The target is a cyclophilin TM1367-like domain-containing protein: MRIKLIFDEKEEVLAELFDTGCAKAIYDILPIEANLNTWGDEFYFSIPLEYPLDETATLKVKAGDIGYWPPGKAMAIFFGPTPASVDENPVPASEVNIIGRLLEDPAKLKKFKKFKKIKIVSL

The starting binder is a nanobody: QLQLVESGGGLVQAGGSLRLSCTASGSTYDMGWFRQGPGKEREFVAYIFGGSGGIYYADSVKGRFTISRDNAKNTLYLQMNSLKSEDTAVYYCAARSSILDSRAVWGKGTRVTVSS

Here is the predicted structure of the unmutated complex.
């Protein structure tokens, strides 16, 4: 399921949501508008969805992964090391459901860390 | 260079309480607590995210633990109530001095042992 990430109505990044229960539930509530937060090279933001950890739950994420983090009811977008990292790979604070991936180079997001808003739309 | 020193760990009976402290050598942007139990991976406990990020708790500690910070003292606290044997772990403080830092600085940890 193709989506578009729009930062401060200025920059657009293509992504996809997988065919999992959590990912479908997120797709069904698009469009989403939220205040963008950073945690190292991770964007996260609360969405209007409560969903438990599922079969995709993991601490092992890669740059370009998109997760859902139940403690914050949040989508998370990983694009480099986080405060919990020991190397250049991202480490989430706790397990996330893997719900999708970026279709563009994750390093592109490093220059978006000062943006304040994100909008997510279906394509 | 930011340094973090945890204190307040010890031995406590199940159902009891402890208060952990983490003193930072300077100002911090965000701070939190992680723990590592015997034979387990380090896990998230509670975190105060910077800016409008908010305060979050692991499900296993919700309603029992309270995170707070005193910016005047550069100190993070974890009030732990209704302790269980499963809470036995080394508790680590983590913090960043700036939003621009990708990685946290970690303390050496303080040990909490909950006996039945």
């Amino acid at each position: 399921m193709r989506i578009k990430l729009i930062f401060d109505e200025k920059e657009e990044v293509l992504a996809e949501l997988f065919d999992t229960g959590c990912a479908k539930a997120i797709y069904d509530i698009l469009p989403i508008e939220a205040n963008l937060n950073t945690w190292g090279d991770e964007f996260y933001f609360s969405i209007p969805l409560e969903y438990p950890l599922d079969e995709t739950a993991t601490l092992k994420v890669k740059a370009g992964d998109i997760g859902y983090w139940p403690p914050g009811k949040a989508m998370a977008i990983f694009f480099g090391p986080t405060p919990a990292s020991v190397d250049e790979n991202p480490v989430p604070a706790s397990e996330v459901n893997i719900i999708g991936r970026l279709l563009e180079d994750p390093a592109k997001l490093k220059k978006f860390k000062k943006f304040k808003k994100i909008k997510i739309v279906s394509l | 260079q930011l340094q973090l020193v945890e204190s307040g760990g010890g031995l406590v009976q199940a159902g009891g309480s402890l208060r952990l402290s983490c003193t930072a050598s300077g100002s911090t942007y965000d701070m939190g607590w992680f723990r590592q139990g015997p034979g387990k991976e380090r896990e998230f406990v509670a975190y105060i995210f910077g800016g409008s990020g908010g305060i979050y708790y692991a499900d296993s500690v919700k309603g029992r633990f309270t995170i707070s910070r005193d910016n005047a003292k550069n100190t993070l606290y974890l009030q732990m109530n209704s302790l269980k044997s499963e809470d036995t772990a080394v508790y680590y403080c983590a913090a960043r001095s700036s939003i621009l830092d990708s990685r946290a600085v970690w303390g050496k940890g303080t040990r909490v042992t909950v006996s039945s």

Numbering runs sequentially along each chain, not by an antibody scheme. The site combines aromatic residues on the target's strands (Trp39, Tyr44 and Trp69) with a loop around Pro83. The binder's Tyr47, Phe49 and Tyr56 cover the aromatic patch, while its CDR3 meets the loop. All structures and binding outcomes here are computed, and none has been measured. Each mutant is made from, and compared with, the best design so far, called the template.

R96Y/R103D sends predicted binding sharply downward. In the template, Arg96 rests on target Pro83, while Arg103 lies against target Ser85 and Asp87, hydrogen-bonds to the Val86 backbone and forms a salt bridge with Glu88. The mutant cannot be placed reliably. An aspartate might be repelled by that acidic stretch, but either swap could be responsible.

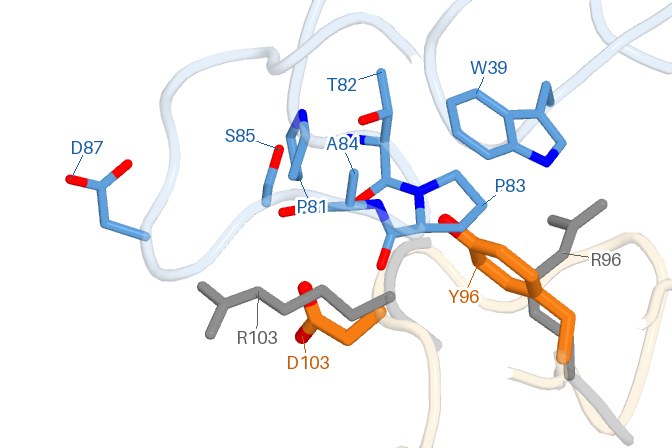
R96Y/R103D laid onto the template's pose near target Pro83, Ser85 and Asp87, with old side chains gray, new ones orange and target residues blue. Only one of the repeated predictions is pictured each time, with dashes for its possible hydrogen bonds; the description keeps to bonds found in a majority of the models.

The model suggests that F49I/A104V leaves affinity far lower than before. Binder Phe49 normally touches all three target aromatics, and Ala104 makes a backbone hydrogen bond with target Pro83. No convincing complex emerges, so loss of the ring and crowding by valine both remain possible causes.

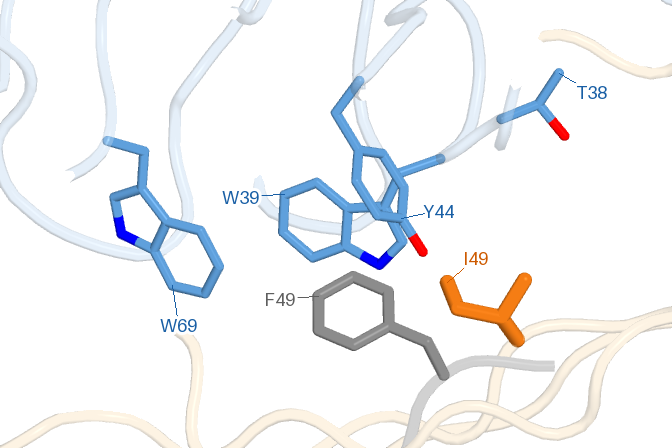
F49I beside target Trp39, Tyr44 and Trp69.

For Y47L/Y56N, the computed verdict is strongly destabilizing for binding. The template's Tyr47 packs against and hydrogen-bonds to target Trp39, and its Tyr56 covers target Trp69, Pro71 and Gly72. The mutant's position is uncertain, plausibly because two broad contact surfaces are removed at once.

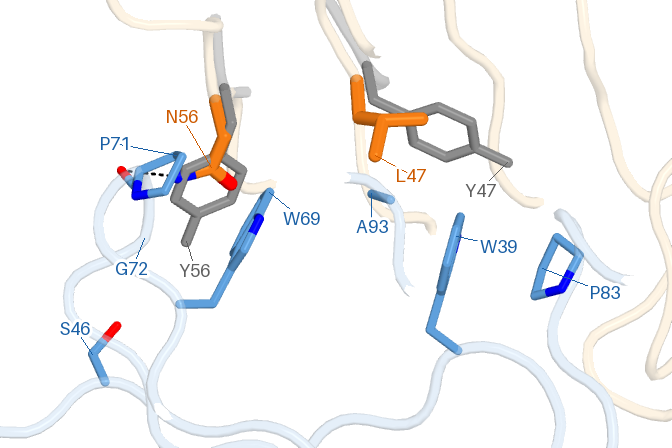
Y47L/Y56N with target Trp39, Trp69, Pro71 and Gly72.

S52D/R103G seems, in the model, to bind more strongly than the template. Binder residue 52 goes from grazing target Asn37 to hydrogen-bonding with it through the backbone. Gly103 gives up arginine's contacts, salt bridge included, and only brushes target Thr82. Elsewhere, binder Phe34 gains target Ala84 and binder Arg96 bonds to target Thr38, while binder Phe44 leaves target Trp69 and Ser94 and binder Tyr47 loses its hydrogen bond. The nanobody appears to settle differently, though neither swap can be credited alone. Both are carried forward.

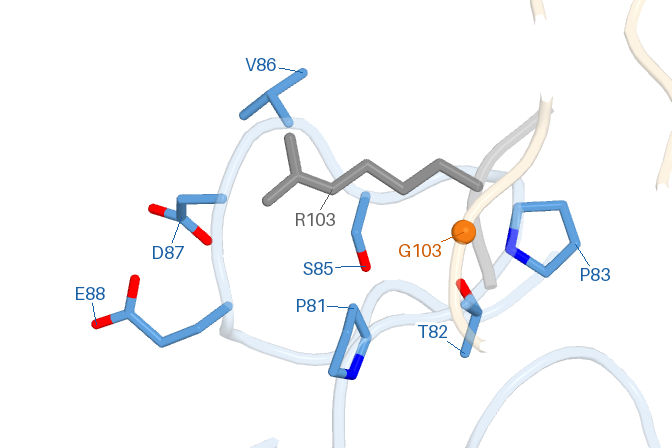
R103G beside the target loop from Pro81 to Glu88.

If we introduce F49V/S102I, we can expect much looser binding. In the new template, Phe49 lies on target Trp39 and Tyr44, and Ser102 hydrogen-bonds to target Asp41 and Lys113. Valine shrinks the first side chain and isoleucine removes the hydroxyl of the second. Either may matter, and no dependable pose is found.

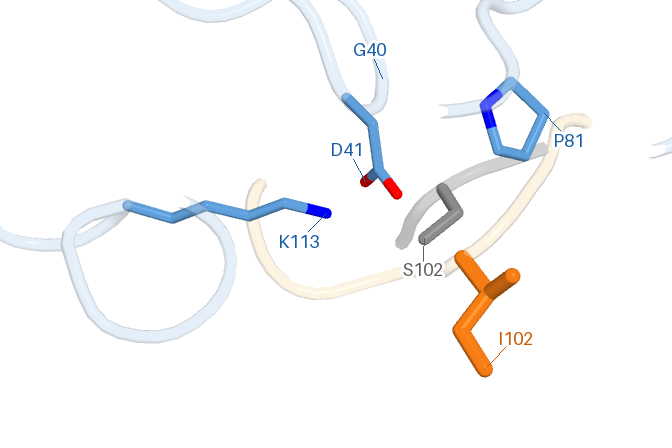
S102I laid onto the template's pose near target Asp41 and Lys113.

With D101S, predicted binding moves upward. Both aspartate and serine only skim target Gly40 and Lys113, so the local contacts do not explain the gain. Farther away, binder Asp52 acquires packing and a hydrogen bond with target Tyr44, which may reflect an indirect adjustment. Ser101 joins the template.

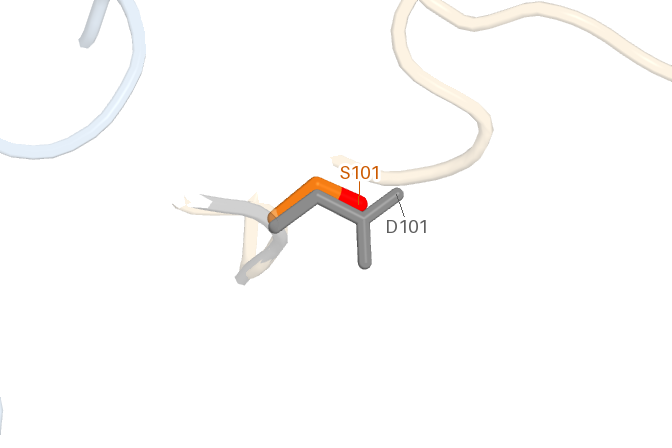
D101S, with no target residue close enough to be drawn.

The model suggests that I99F leaves affinity about where it was. Binder residue 99 keeps its backbone hydrogen bond to target Thr38 but stops packing there. Binder Tyr47 also loses target Pro83, and binder Asp52 loses target Tyr44, suggesting that these contacts are not decisive by themselves. The template keeps Ile99.

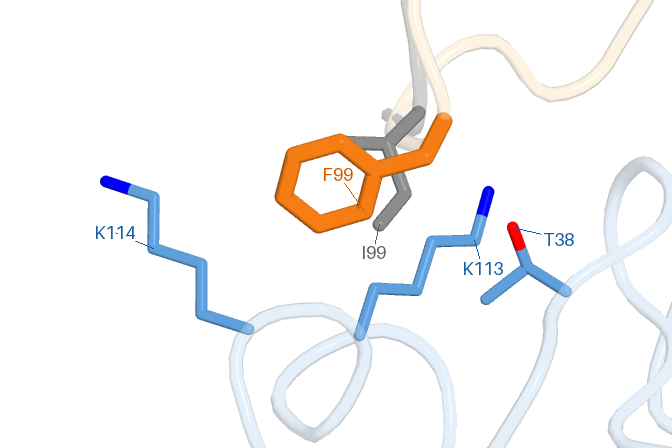
I99F near target Thr38, Lys113 and Lys114.

The predicted verdict on Y47V/Y56L is a large loss of binding. The binder's tyrosines cover target Trp39 and Pro83 on one side, and Trp69, Pro71 and Gly72 on the other. Without them, the model cannot settle on a complex. Hydrophobic character alone seems insufficient at one or both positions.

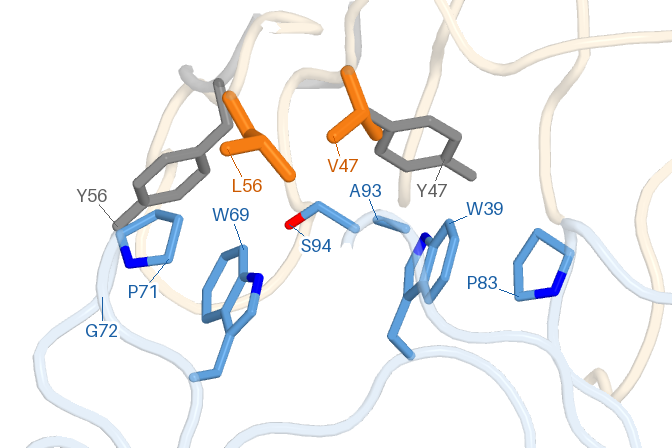
Y47V/Y56L with target Trp39, Trp69, Pro71 and Pro83.

A104G appears to bind less strongly than the template in the prediction. Alanine packs against target Pro83, whereas glycine scarcely reaches it or Thr82. Binder Arg42, Tyr47 and Trp106 gain hydrogen bonds, but Tyr47 parts from target Pro83 and Asp52 from target Tyr44. The methyl group probably helps seat CDR3 on the proline, and Ala104 stays.

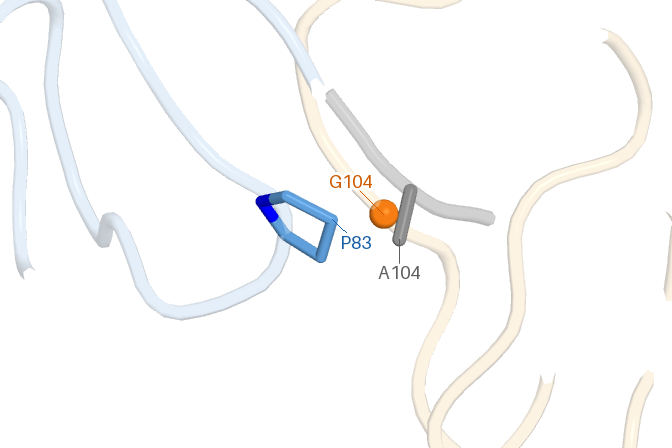
A104G beside target Pro83.

Introducing L100N gives much looser modelled binding. Binder Leu100 packs against target Lys113 and Lys114 and makes a backbone hydrogen bond to Lys113, while asparagine retains only a glancing contact with Lys113. Binder Asp52 again loses target Tyr44, and Arg96 loses a bond to target Thr38. Leucine likely suits the lysines' long hydrocarbon stems better than a short amide does.

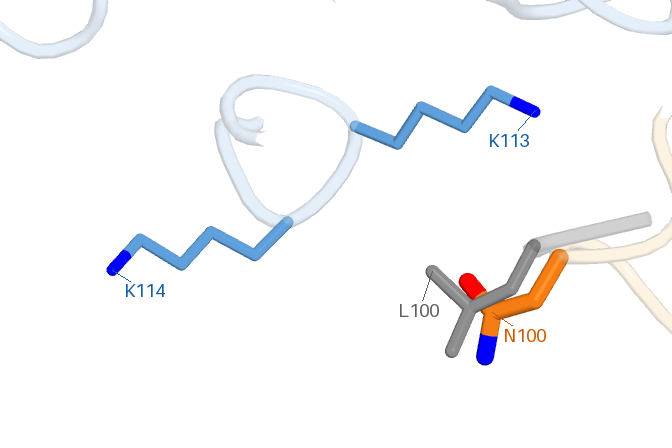
L100N beside target Lys113 and Lys114.

For F49T, the predicted direction is steeply downward. Threonine keeps contact with target Tyr44 but trades Trp39 for Asn37. Other contacts reshuffle: binder Phe34 moves from target Ala84 to Ala93, and binder Tyr47 bonds to target Trp39 but leaves Pro83. This single swap suggests that the ring matters, consistent with the earlier isoleucine and valine mutants.

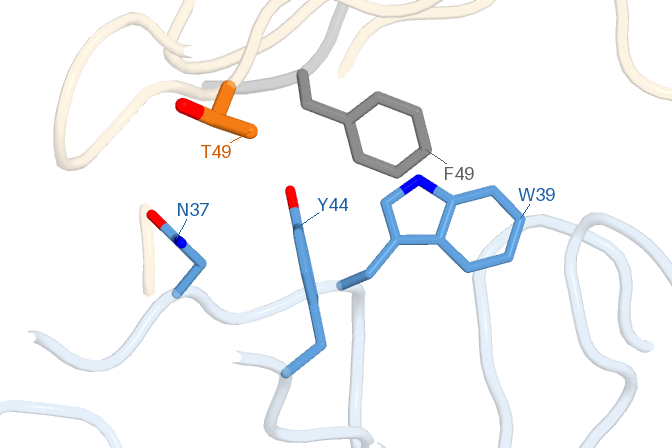
F49T with target Asn37, Trp39 and Tyr44.

According to the model, Y47M leaves affinity far lower. Binder Tyr47 spans target Trp39 and Pro83, linking the two parts of the site, and the mutant has no trustworthy pose. A flexible methionine presumably cannot replace a flat ring against these two cyclic side chains.

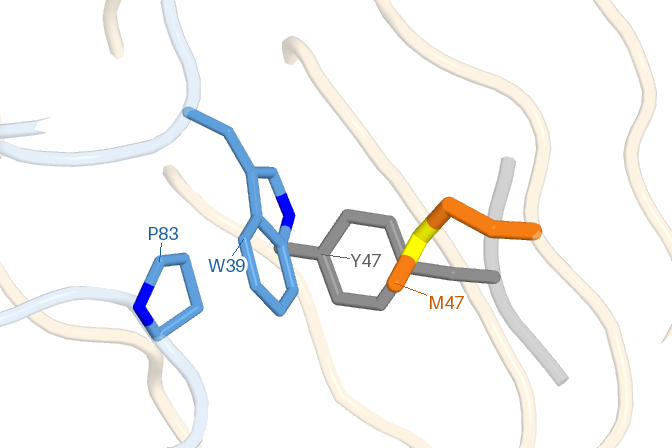
Y47M with target Trp39 and Pro83.

The computed verdict on I99E/A104G is destabilizing for binding. Binder Glu99 keeps the backbone bond to target Thr38 and exchanges packing there for a salt bridge with target Lys116. Gly104 again loses its packing on target Pro83, although binder Trp106 gains contacts with that loop. Since A104G alone is also unfavorable, the salt bridge apparently fails to rescue it. Neither swap is kept.

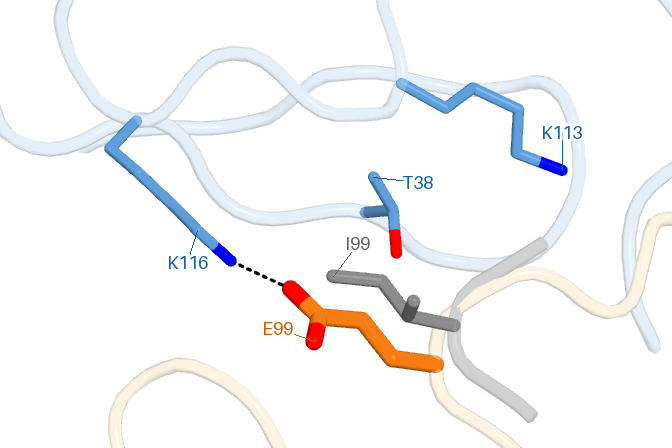
I99E near target Thr38, Lys113 and Lys116.

R96E is predicted to bind more strongly than the template. Arginine hydrogen-bonds to target Thr38 and lies against Trp39, Gly40 and Pro83. Glutamate keeps the Pro83 contact and bonds to the Gly40 backbone, where its carboxylate may suit an amide NH. Binder Asp52 adds packing on target Asn37, and the backbone of binder Ser101 takes over from Ser102 in bonding to target Lys113. Glu96 enters the template.

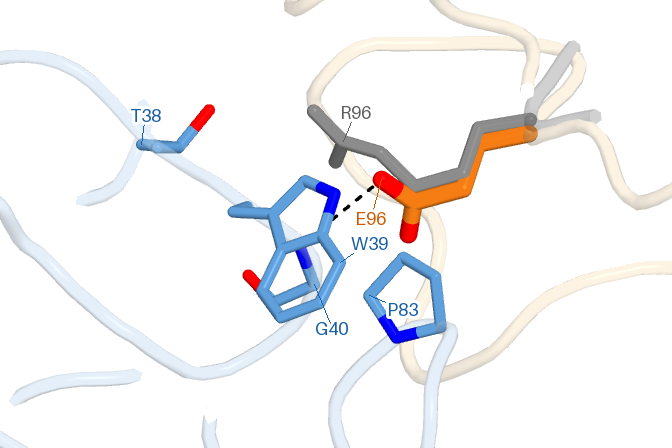
R96E among target Thr38, Trp39, Gly40 and Pro83.

If we introduce D30E/G103A, the expected result is much looser binding. Binder Asp30 only grazes target Trp39, and glutamate adds merely faint contacts with Thr38, Gly40 and Pro83. Ala103 loses glycine's light contacts with target Gly40, Pro81 and Thr82, and neighboring Ser102 loses its bond to target Asp41. Glycine may permit a loop shape that supports this bond, but the swaps are not separated, and both are dropped.

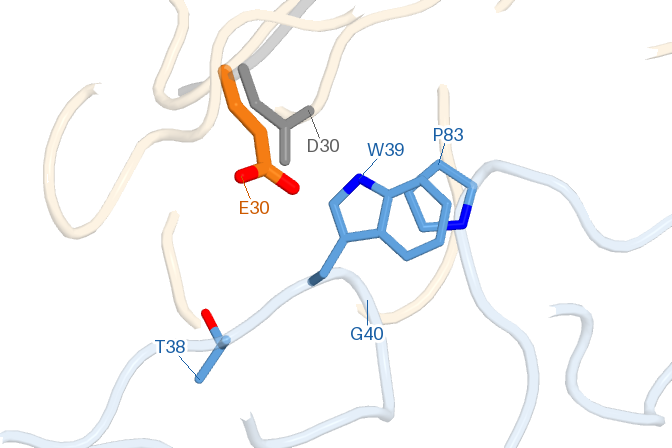
D30E near target Thr38, Trp39, Gly40 and Pro83.

G51N moves predicted binding downward. Where glycine hardly meets target Asn37 and Tyr44, asparagine packs against Asn37 and bonds to the Thr38 backbone. However, binder Asp52 loses its hold on target Asn37 and its hydrogen bond to Tyr44. The added side chain seems to displace a more useful neighbor.

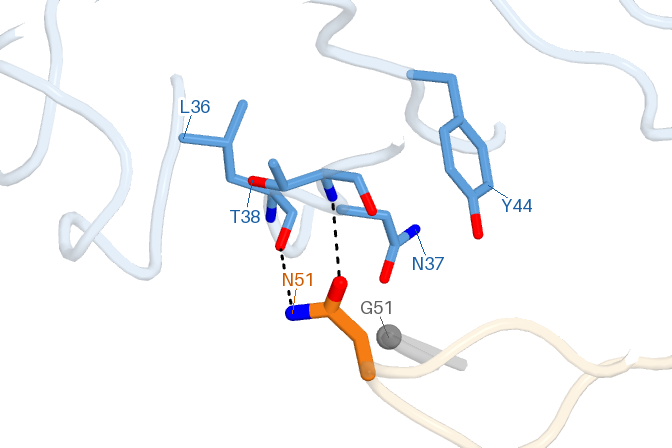
G51N with target Asn37, Thr38 and Tyr44.

The model suggests that D52Q leaves affinity lower than before. Binder Asp52 packs and hydrogen-bonds with both target Asn37 and Tyr44, whereas glutamine only brushes Asn35 and Asn37. A new bond from binder Arg42 to the target's Ala84 backbone does not compensate. The shorter, charged side chain probably fits this polar edge better.

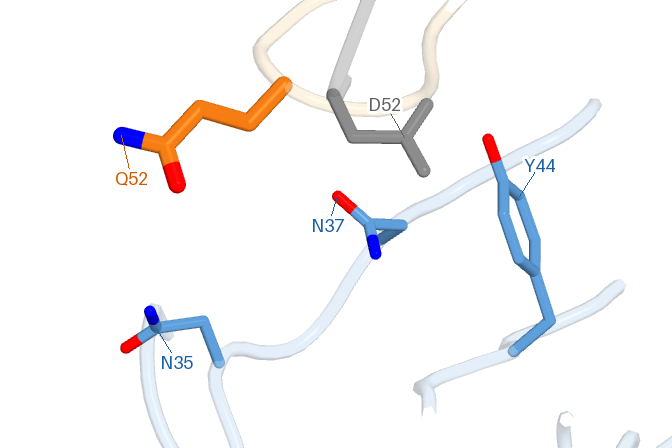
D52Q near target Asn35, Asn37 and Tyr44.

For Y47R, the modelled verdict is severely destabilizing for binding. The ring that lies against target Trp39 and Pro83 is removed, and no reliable arrangement is found. Arginine can stack on tryptophan in principle, but here, like methionine, it appears unable to stand in for tyrosine.

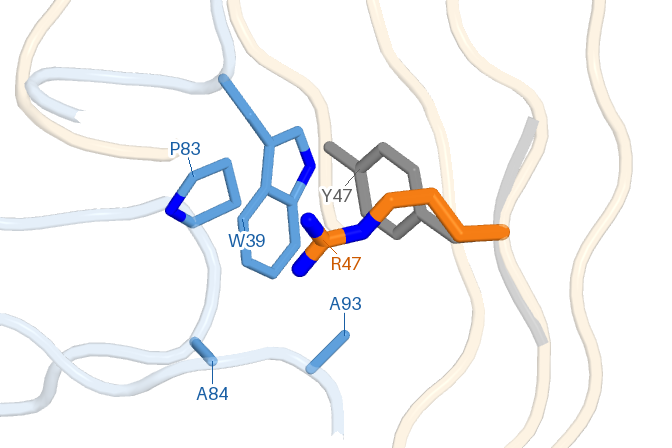
Y47R laid onto the template's pose near target Trp39 and Pro83.

The best design carries S52D/R96E/D101S/R103G and is predicted to bind far better than the start, with a confidently modelled interface: QLQLVESGGGLVQAGGSLRLSCTASGSTYDMGWFRQGPGKEREFVAYIFGGDGGIYYADSVKGRFTISRDNAKNTLYLQMNSLKSEDTAVYYCAAESSILSSGAVWGKGTRVTVSS

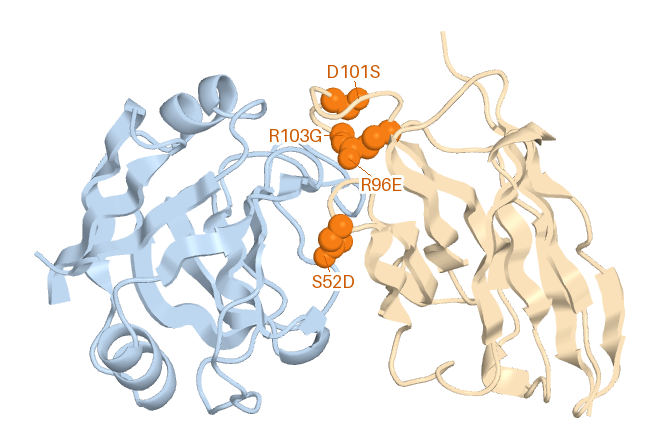
The final complex, with the target pale blue, the binder pale orange and side chains that differ from the start as orange spheres.

The predictions favor a binder that covers the target's aromatic patch with rings of its own: Tyr47 across target Trp39 and Pro83, Phe49 on target Trp39, Tyr44 and Trp69, and probably Tyr56 on target Trp69 and Pro71. Single swaps support the first two, while Tyr56 is changed only alongside Tyr47. At the patch's edge, they favor binder Gly51 next to Asp52, leaving the aspartate room to engage target Asn37 and Tyr44.

In CDR3, they favor Glu96 at the target's Gly40 backbone, hydrophobic Leu100 beside target Lys113 and Lys114, serine over aspartate at 101, and the methyl of Ala104 on target Pro83. Binder Ser102, bonded to target Asp41, and Gly103 also look useful, though that evidence comes from paired swaps. Position 99 tolerates phenylalanine. The changes to avoid are nonaromatic replacements for the central rings, a short polar residue at 100, glycine at 104, and added bulk at 51 that gains contacts at its neighbor's expense.